# A minibinder against a glutaredoxin domain

The target is a eukaryotic glutaredoxin domain-containing protein, and its sequence may cover just one domain. The binding site combines its N-terminal stretch with a neighbouring patch where a loop runs into a helix.

Target sequence: MASGSQGINISEMIDNLINNNKVMVFSKSYCPYCLNAKDLLDELNIPFRTIELDQDPLGYLIQDTLSKMTGQWTVPNIFINGRSIGGCDDLNILHTKGQLEEILAE

Starting binder, 77 residues: SLRVYQFDLKDMSEKEIEEAMKRLKRLLKELKKEGYEGKAHLVNPPQGPTAVVSFEGLDDEDDIQRIGERLEAVVFQ

A model of the two together, with the target as the first chain:
Amino acid sequence: MASGSQGINISEMIDNLINNNKVMVFSKSYCPYCLNAKDLLDELNIPFRTIELDQDPLGYLIQDTLSKMTGQWTVPNIFINGRSIGGCDDLNILHTKGQLEEILAE
Amino acid sequence: SLRVYQFDLKDMSEKEIEEAMKRLKRLLKELKKEGYEGKAHLVNPPQGPTAVVSFEGLDDEDDIQRIGERLEAVVFQ
């Protein structure tokens, strides 16, 4: 199916993903930090949406746009309730401090 | 803001893909003369080869559709 004649706005697509999912994880399928972040979310029974940038034709453009939006090029790039959380270390810190449930409830 | 088109090339041979990318690059030169500066890339995700064409600041709805139709016609010529 050729959907190529309809141009998409990358920023709008990213905003939709972030705003329509309580937890949104921009990921690469082979990345250990991405796997660790997903394992933590799974262990805590927190639902999340993911997009695997290494498997998406627009992955590089998505990653570049996220870098411009957040200042973070790296994956995982995590959003909760539309708010930029950062990466795997940032998620772990929130969990260790007991703050993750509060952010999810916002 | 970045405006992006993608074209699935999975049913094309390597030779057909090479020629499609050449036609795309020629069209981009014409579009540059019309004031639209775009870039074309060939990527190879798991679902197959894909042409990705991007333009910075392309926001007029009639232009978006017209340029998309020209790109598609050239790719699948």

The binder's first strand runs alongside target Gly4 to Ile10, a binder loop lies over target Gln55 and Pro57, and the binder's second helix reaches target Ser5. All structures and changes in binding here are computer predictions, not laboratory measurements. Each mutant is made from, and compared with, the best design so far, called the incumbent.

## The binder's loop and first strand

Q: Binder Gln47, in the loop, rests against target Pro57. What happens on changing glutamine 47 to phenylalanine?

A: The mutation is predicted to be tolerated, with no clear gain, so the incumbent stays. The ring reaches target Gln55 and Asp56 as well as Pro57, but touching more residues need not improve a design.

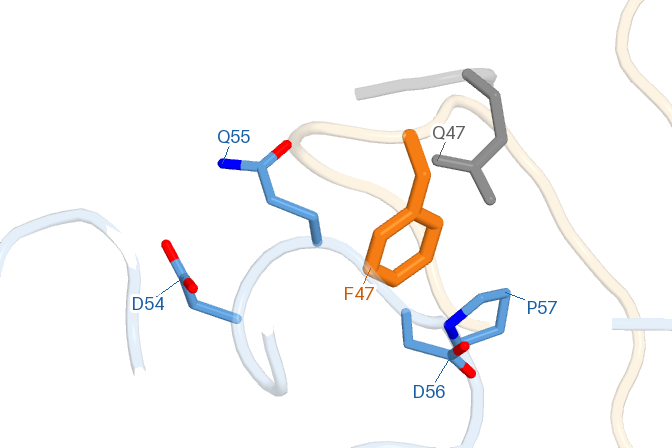
Glutamine 47 to phenylalanine beside target Gln55, Asp56 and Pro57, with the old side chain gray, the new one orange and target residues blue. Each close-up shows one of several predicted models, with close polar atoms joined by dashes; the discussion ignores those that don't recur across predictions.

Q: Binder Val4 makes a backbone hydrogen bond with target Ile8 and nestles against Ile10, Leu58 and Leu61, while binder Phe7 covers target Gly4. What follows from valine 4 to methionine together with phenylalanine 7 to serine?

A: Predicted affinity falls sharply, and the mutant cannot be placed reliably on the target. It loses both a compact, strand-favoring side chain and an aromatic ring, and either loss could be responsible.

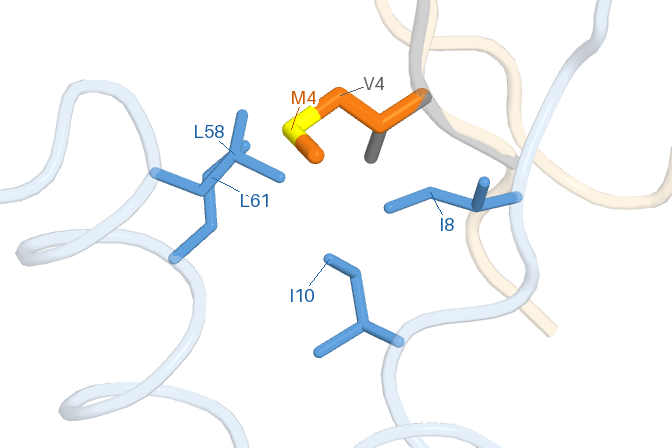
Valine 4 to methionine, overlaid on the incumbent's pose, with target Ile8, Ile10, Leu58 and Leu61.

Q: Binder Pro45, in the loop, touches target Pro57. How does proline 45 to valine fare?

A: Computed binding goes up greatly, and this mutant becomes the incumbent. Val45 contacts target Gln55 as well as Pro57, although binder Val43 loses touch with Pro57. Valine may fit this surface better, or removing proline may let the loop settle more comfortably.

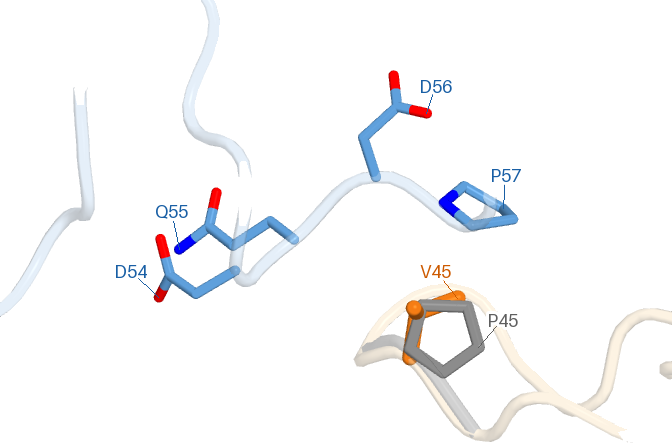
Proline 45 to valine near target Gln55, Asp56 and Pro57.

## Along the target's N-terminal stretch

Q: Binder Arg3 lies along target Gly7, Ile8 and Asn9. What does reversing its charge, arginine 3 to glutamate, do?

A: It is predicted to be very damaging, and no dependable pose emerges. The target carries a net negative charge, which might disfavor glutamate, but none of these neighbours is charged and the contacts offer no clear explanation.

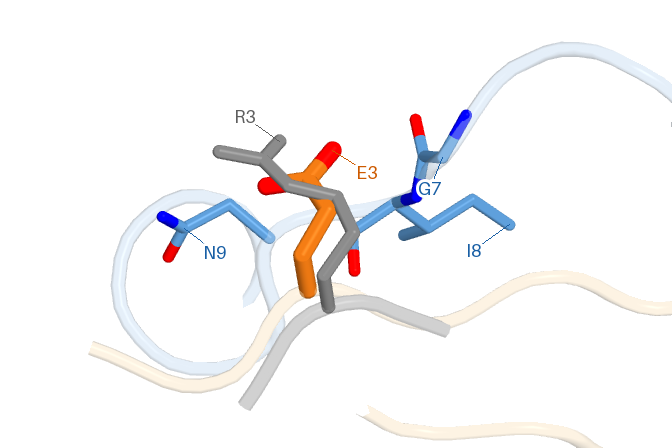
Arginine 3 to glutamate beside target Gly7, Ile8 and Asn9.

Q: Binder Leu2 pairs its backbone with target Ile10 and sets its side chain against Ile10 and Leu61. Does leucine 2 to isoleucine matter?

A: Predicted affinity rises, giving a new incumbent. Ile2 keeps both interactions with target Ile10 but gives up Leu61, and binder Val4 gains packing against target Ile8. Isoleucine branches at its beta carbon and favors strands, so it may steady the backbone pairing.

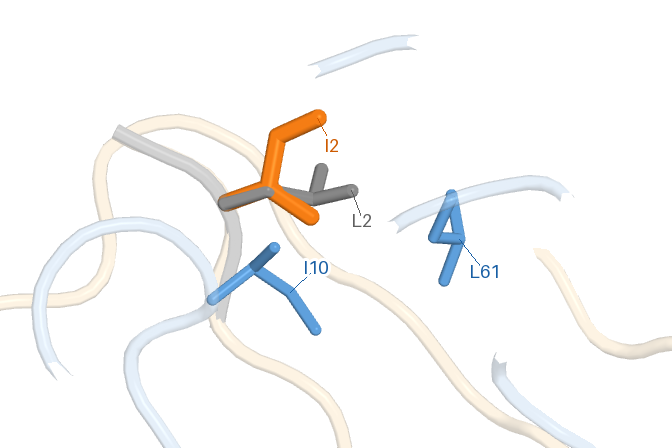
Leucine 2 to isoleucine with target Ile10 and Leu61.

Q: With Ile2 in place, binder Arg3 still lines target Gly7 to Asn9. What does arginine 3 to glutamate do in this setting?

A: Computed binding goes down steeply, and the incumbent stays. Glu3 hydrogen-bonds to target Ser5 and the backbone of target Gln6, and the strand slips by two residues. Binder Ile2 now pairs with target Ile8 instead of Ile10, and binder Val4 with target Gln6 instead of Ile8. The new hydrogen bonds apparently cannot repay the lost alignment and the lost packing on Ile10.

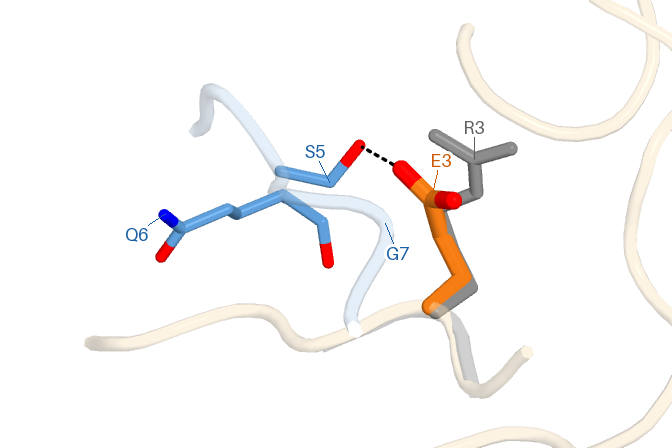
Arginine 3 to glutamate near target Ser5, Gln6 and Gly7, with the old binder overlaid on the new pose.

Q: Binder Tyr5 stretches across target Ser5, Gln6 and Gly7. What comes of tyrosine 5 to glutamine?

A: The mutation is expected to reduce affinity greatly, and the binder's position becomes uncertain. A flat ring probably gives this small-residue stretch a surface to lie on, which flexible glutamine does not supply.

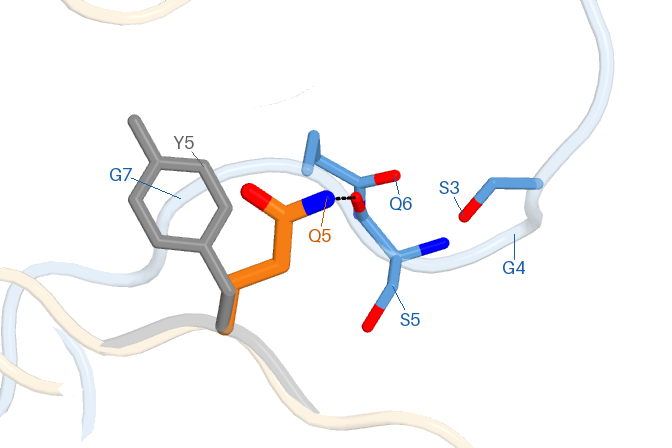
Tyrosine 5 to glutamine alongside target Ser3 to Gly7.

## Around target Pro57 and Gly4

Q: Binder Val45 sits against target Gln55 and Pro57. What is the effect of valine 45 to phenylalanine?

A: It is expected to hurt badly, and the model finds no convincing arrangement of the two chains. The ring may be too bulky for the space that valine occupies.

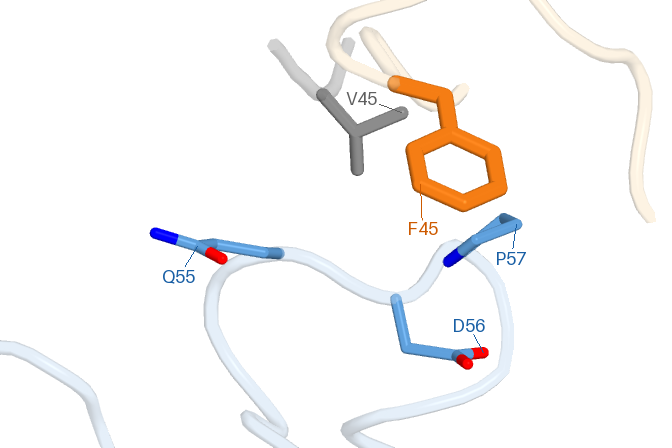
Valine 45 to phenylalanine beside target Gln55, Asp56 and Pro57.

Q: Binder Arg3 flanks target Gly7 to Asn9, and binder Gln6 touches target Leu58. What happens when arginine 3 to glutamate is combined with glutamine 6 to leucine?

A: The pair is predicted to be advantageous, and both mutations enter the incumbent. Leu6 gathers target Met1, Ala2, Ile8, Pro57 and Leu58 around its side chain, while its backbone hydrogen-bonds with target Ser3 and Gly4. Glu3 touches target Gly7 and Asn9 and bonds to the backbone of Ile8, and binder Ser1 bonds to Asn9.

Some interactions disappear: binder Val4 no longer packs against target Ile8, binder Val52 leaves Leu58, and binder Glu72 loses its hydrogen bond to Ser5. Since Glu3 alone fares poorly, burial of Leu6 plausibly drives the gain and holds the strand in register, though leucine is not tested alone.

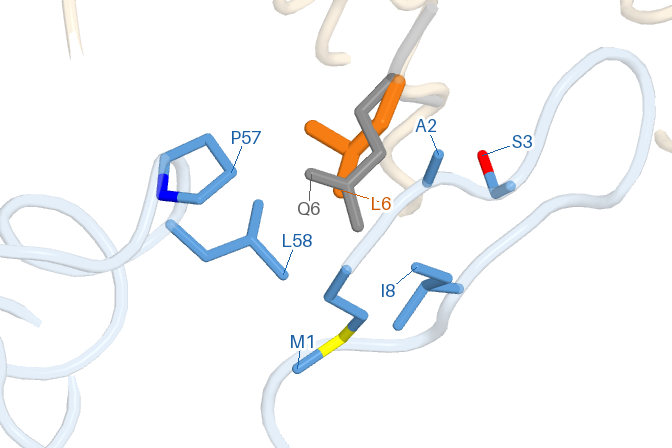
Glutamine 6 to leucine among target Met1, Ala2, Ser3, Ile8, Pro57 and Leu58.

Q: Binder Phe7 lies on target Gly4. What about a different ring, phenylalanine 7 to histidine?

A: Predicted affinity falls a long way, with no trustworthy pose. Glycine leaves its backbone open to a flat neighbour, but histidine is smaller and more polar than phenylalanine and probably covers it poorly.

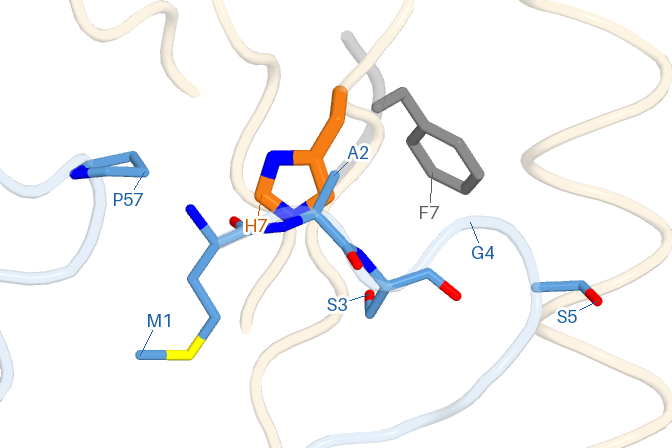
Phenylalanine 7 to histidine, overlaid on the incumbent's pose, near target Met1 to Ser5 and Pro57.

## The second helix, the first strand and the loop

Q: Binder Glu69, in the second helix, only grazes target Ser5. What does glutamate 69 to leucine bring?

A: Computed binding is essentially unchanged, and the mutation is not kept. Leu69 does settle against Ser5, but a small polar residue probably offers leucine little to bury.

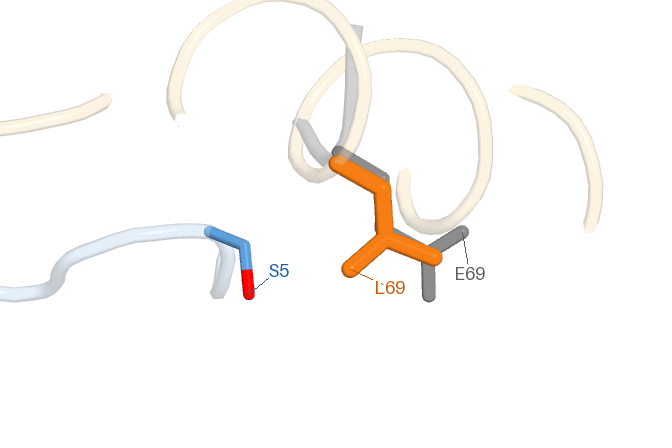
Glutamate 69 to leucine next to target Ser5.

Q: At binder Phe7, over target Gly4, how does phenylalanine 7 to leucine compare?

A: It is expected to reduce affinity. Leu7 still contacts Gly4, but binder Leu6 loses its backbone-to-backbone hydrogen bond with target Ser3. A branched side chain may support the target's N-terminus less well than a flat ring.

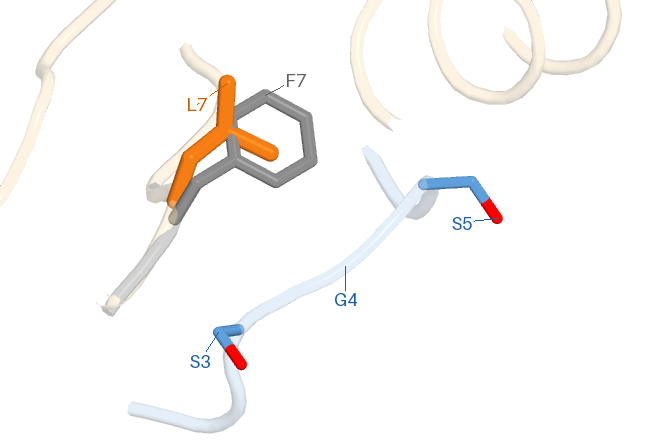
Phenylalanine 7 to leucine beside target Ser3, Gly4 and Ser5.

Q: And what if that same contact with target Gly4 is changed by phenylalanine 7 to methionine?

A: Computed binding goes down, so Phe7 stays. Met7 makes only a glancing contact with Gly4. Leucine and methionine both cost less than histidine, suggesting that nonpolar character matters here and that a broad ring adds to it.

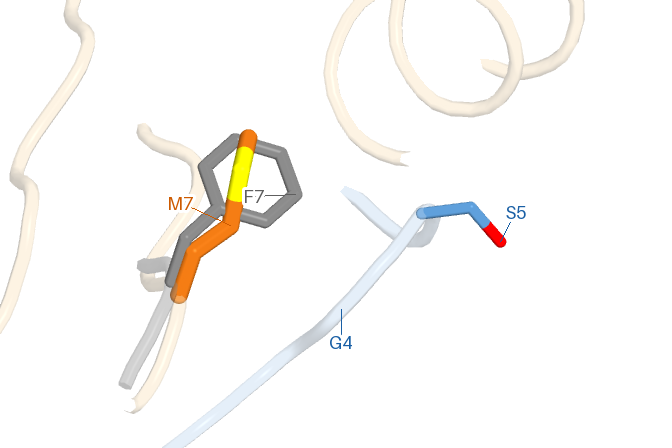
Phenylalanine 7 to methionine near target Gly4 and Ser5.

Q: In the incumbent, binder Val45 touches target Gln55, Asp56 and Pro57. What results from valine 45 to alanine?

A: The mutation is predicted to be severely damaging. Ala45 reaches only Pro57, and binder Leu6 loses its own contact with that residue. Alanine seems too small and phenylalanine too large, while valine appears to have a better shape than the similarly sized proline.

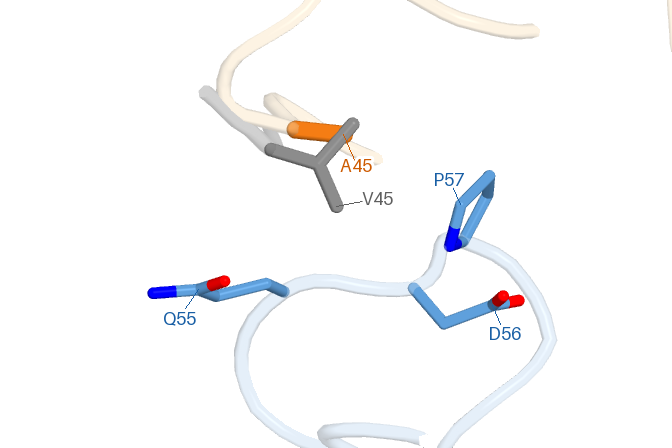
Valine 45 to alanine beside target Gln55, Asp56 and Pro57.

Q: Binder Glu72, in the second helix, leans on target Ser5. What does shortening it, glutamate 72 to aspartate, do?

A: The change is predicted to be tolerated, and the incumbent is retained. Asp72 scarcely reaches Ser5, while binder Leu6 picks up packing against target Ser3. The helix's contact with Ser5 probably contributes little.

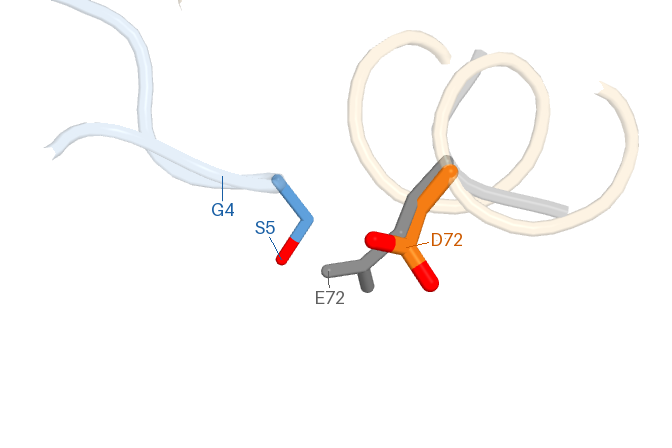
Glutamate 72 to aspartate near target Gly4 and Ser5.

Q: Binder Leu6 is surrounded by target Met1, Ala2, Ile8, Pro57 and Leu58, and its backbone bonds to Ser3 and Gly4. What follows from leucine 6 to asparagine?

A: Predicted affinity falls heavily, and the binder has no well-defined placement. Asparagine is close to leucine in shape, but its amide needs hydrogen-bond partners that these nonpolar side chains cannot offer. This fits the earlier gain when leucine replaces glutamine.

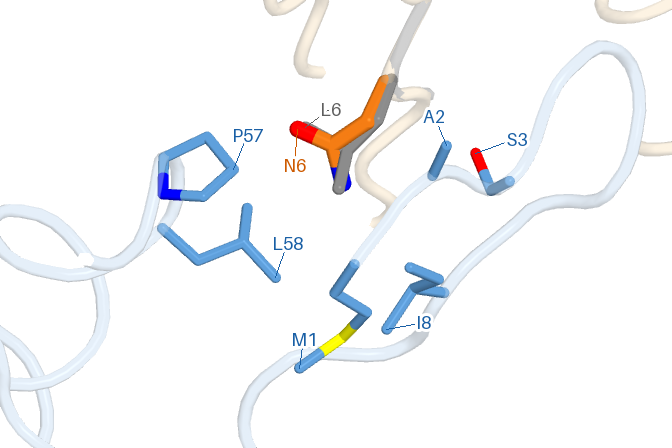
Leucine 6 to asparagine, overlaid on the incumbent's pose, among target Met1, Ala2, Ser3, Ile8, Pro57 and Leu58.

Q: Binder Tyr5 spans target Ser5 to Gly7, and binder Leu6 fills the cluster around target Ile8, Pro57 and Leu58. How does tyrosine 5 to lysine with leucine 6 to phenylalanine fare?

A: The combination is expected to hurt greatly and yields no reliable complex. Losing the tyrosine ring could be enough, as the glutamine mutant suggests, and phenylalanine may also crowd the cluster. The two effects cannot be separated.

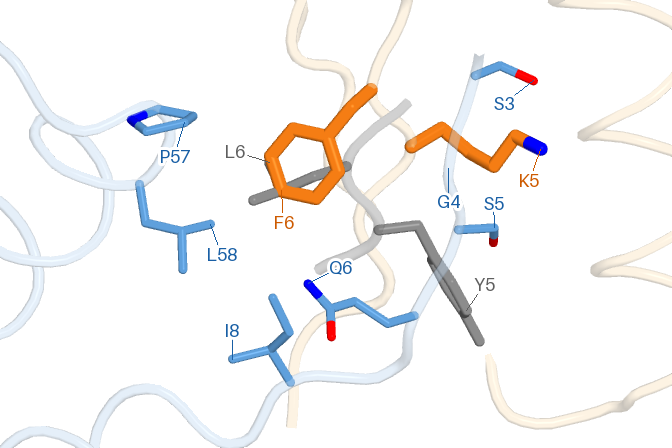
Tyrosine 5 to lysine and leucine 6 to phenylalanine near target Ser3 to Gln6, Ile8, Pro57 and Leu58.

Q: Binder Gly68, in the second helix, just brushes target Ser5. What happens with glycine 68 to asparagine?

A: Computed binding goes down markedly, and the incumbent stands. Asn68 only skims target Ser5 and Gln6, yet binder Tyr5 loses Ser5 and binder Leu6 loses target Met1 and Ala2. The added side chain probably nudges the target's N-terminus out of place.

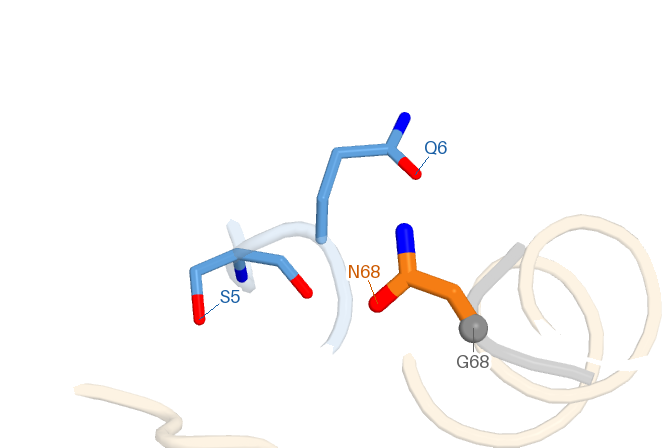
Glycine 68 to asparagine near target Ser5 and Gln6.

## What this target wants

The best design carries leucine 2 to isoleucine, arginine 3 to glutamate, glutamine 6 to leucine and proline 45 to valine. Its interface is modelled with confidence, and its predicted binding is far better than that of the starting binder.

Best design: SIEVYLFDLKDMSEKEIEEAMKRLKRLLKELKKEGYEGKAHLVNVPQGPTAVVSFEGLDDEDDIQRIGERLEAVVFQ

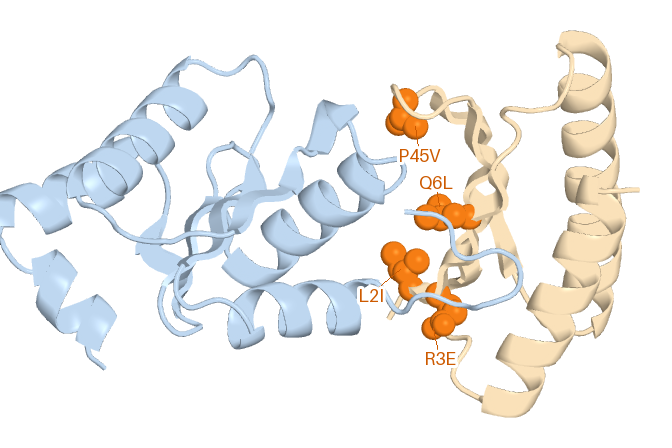
The whole final complex, with the target pale blue, the binder pale orange and side chains that differ from the start as orange spheres.

The predictions favor a binder strand paired in register with the target's N-terminal stretch. Beta-branched Ile2 and Val4 bond to the backbones of target Ile10 and Ile8, with Val4 also resting on Leu58 and Leu61. Binder position 6 favors nonpolar leucine, joining the target's N-terminus to Pro57 and Leu58. Binder Tyr5 and Phe7 supply flat rings over target Gly4 to Gly7, and binder position 45 favors a medium-sized valine against target Gln55 to Pro57.

The predictions disfavor polar replacements at binder positions 5 to 7, nonaromatic ones at 7, a much larger or smaller residue at 45, and added bulk at Gly68. Glutamate at binder position 3 is accepted only alongside Leu6. The changes tried at binder positions 47, 69 and 72 make little computed difference.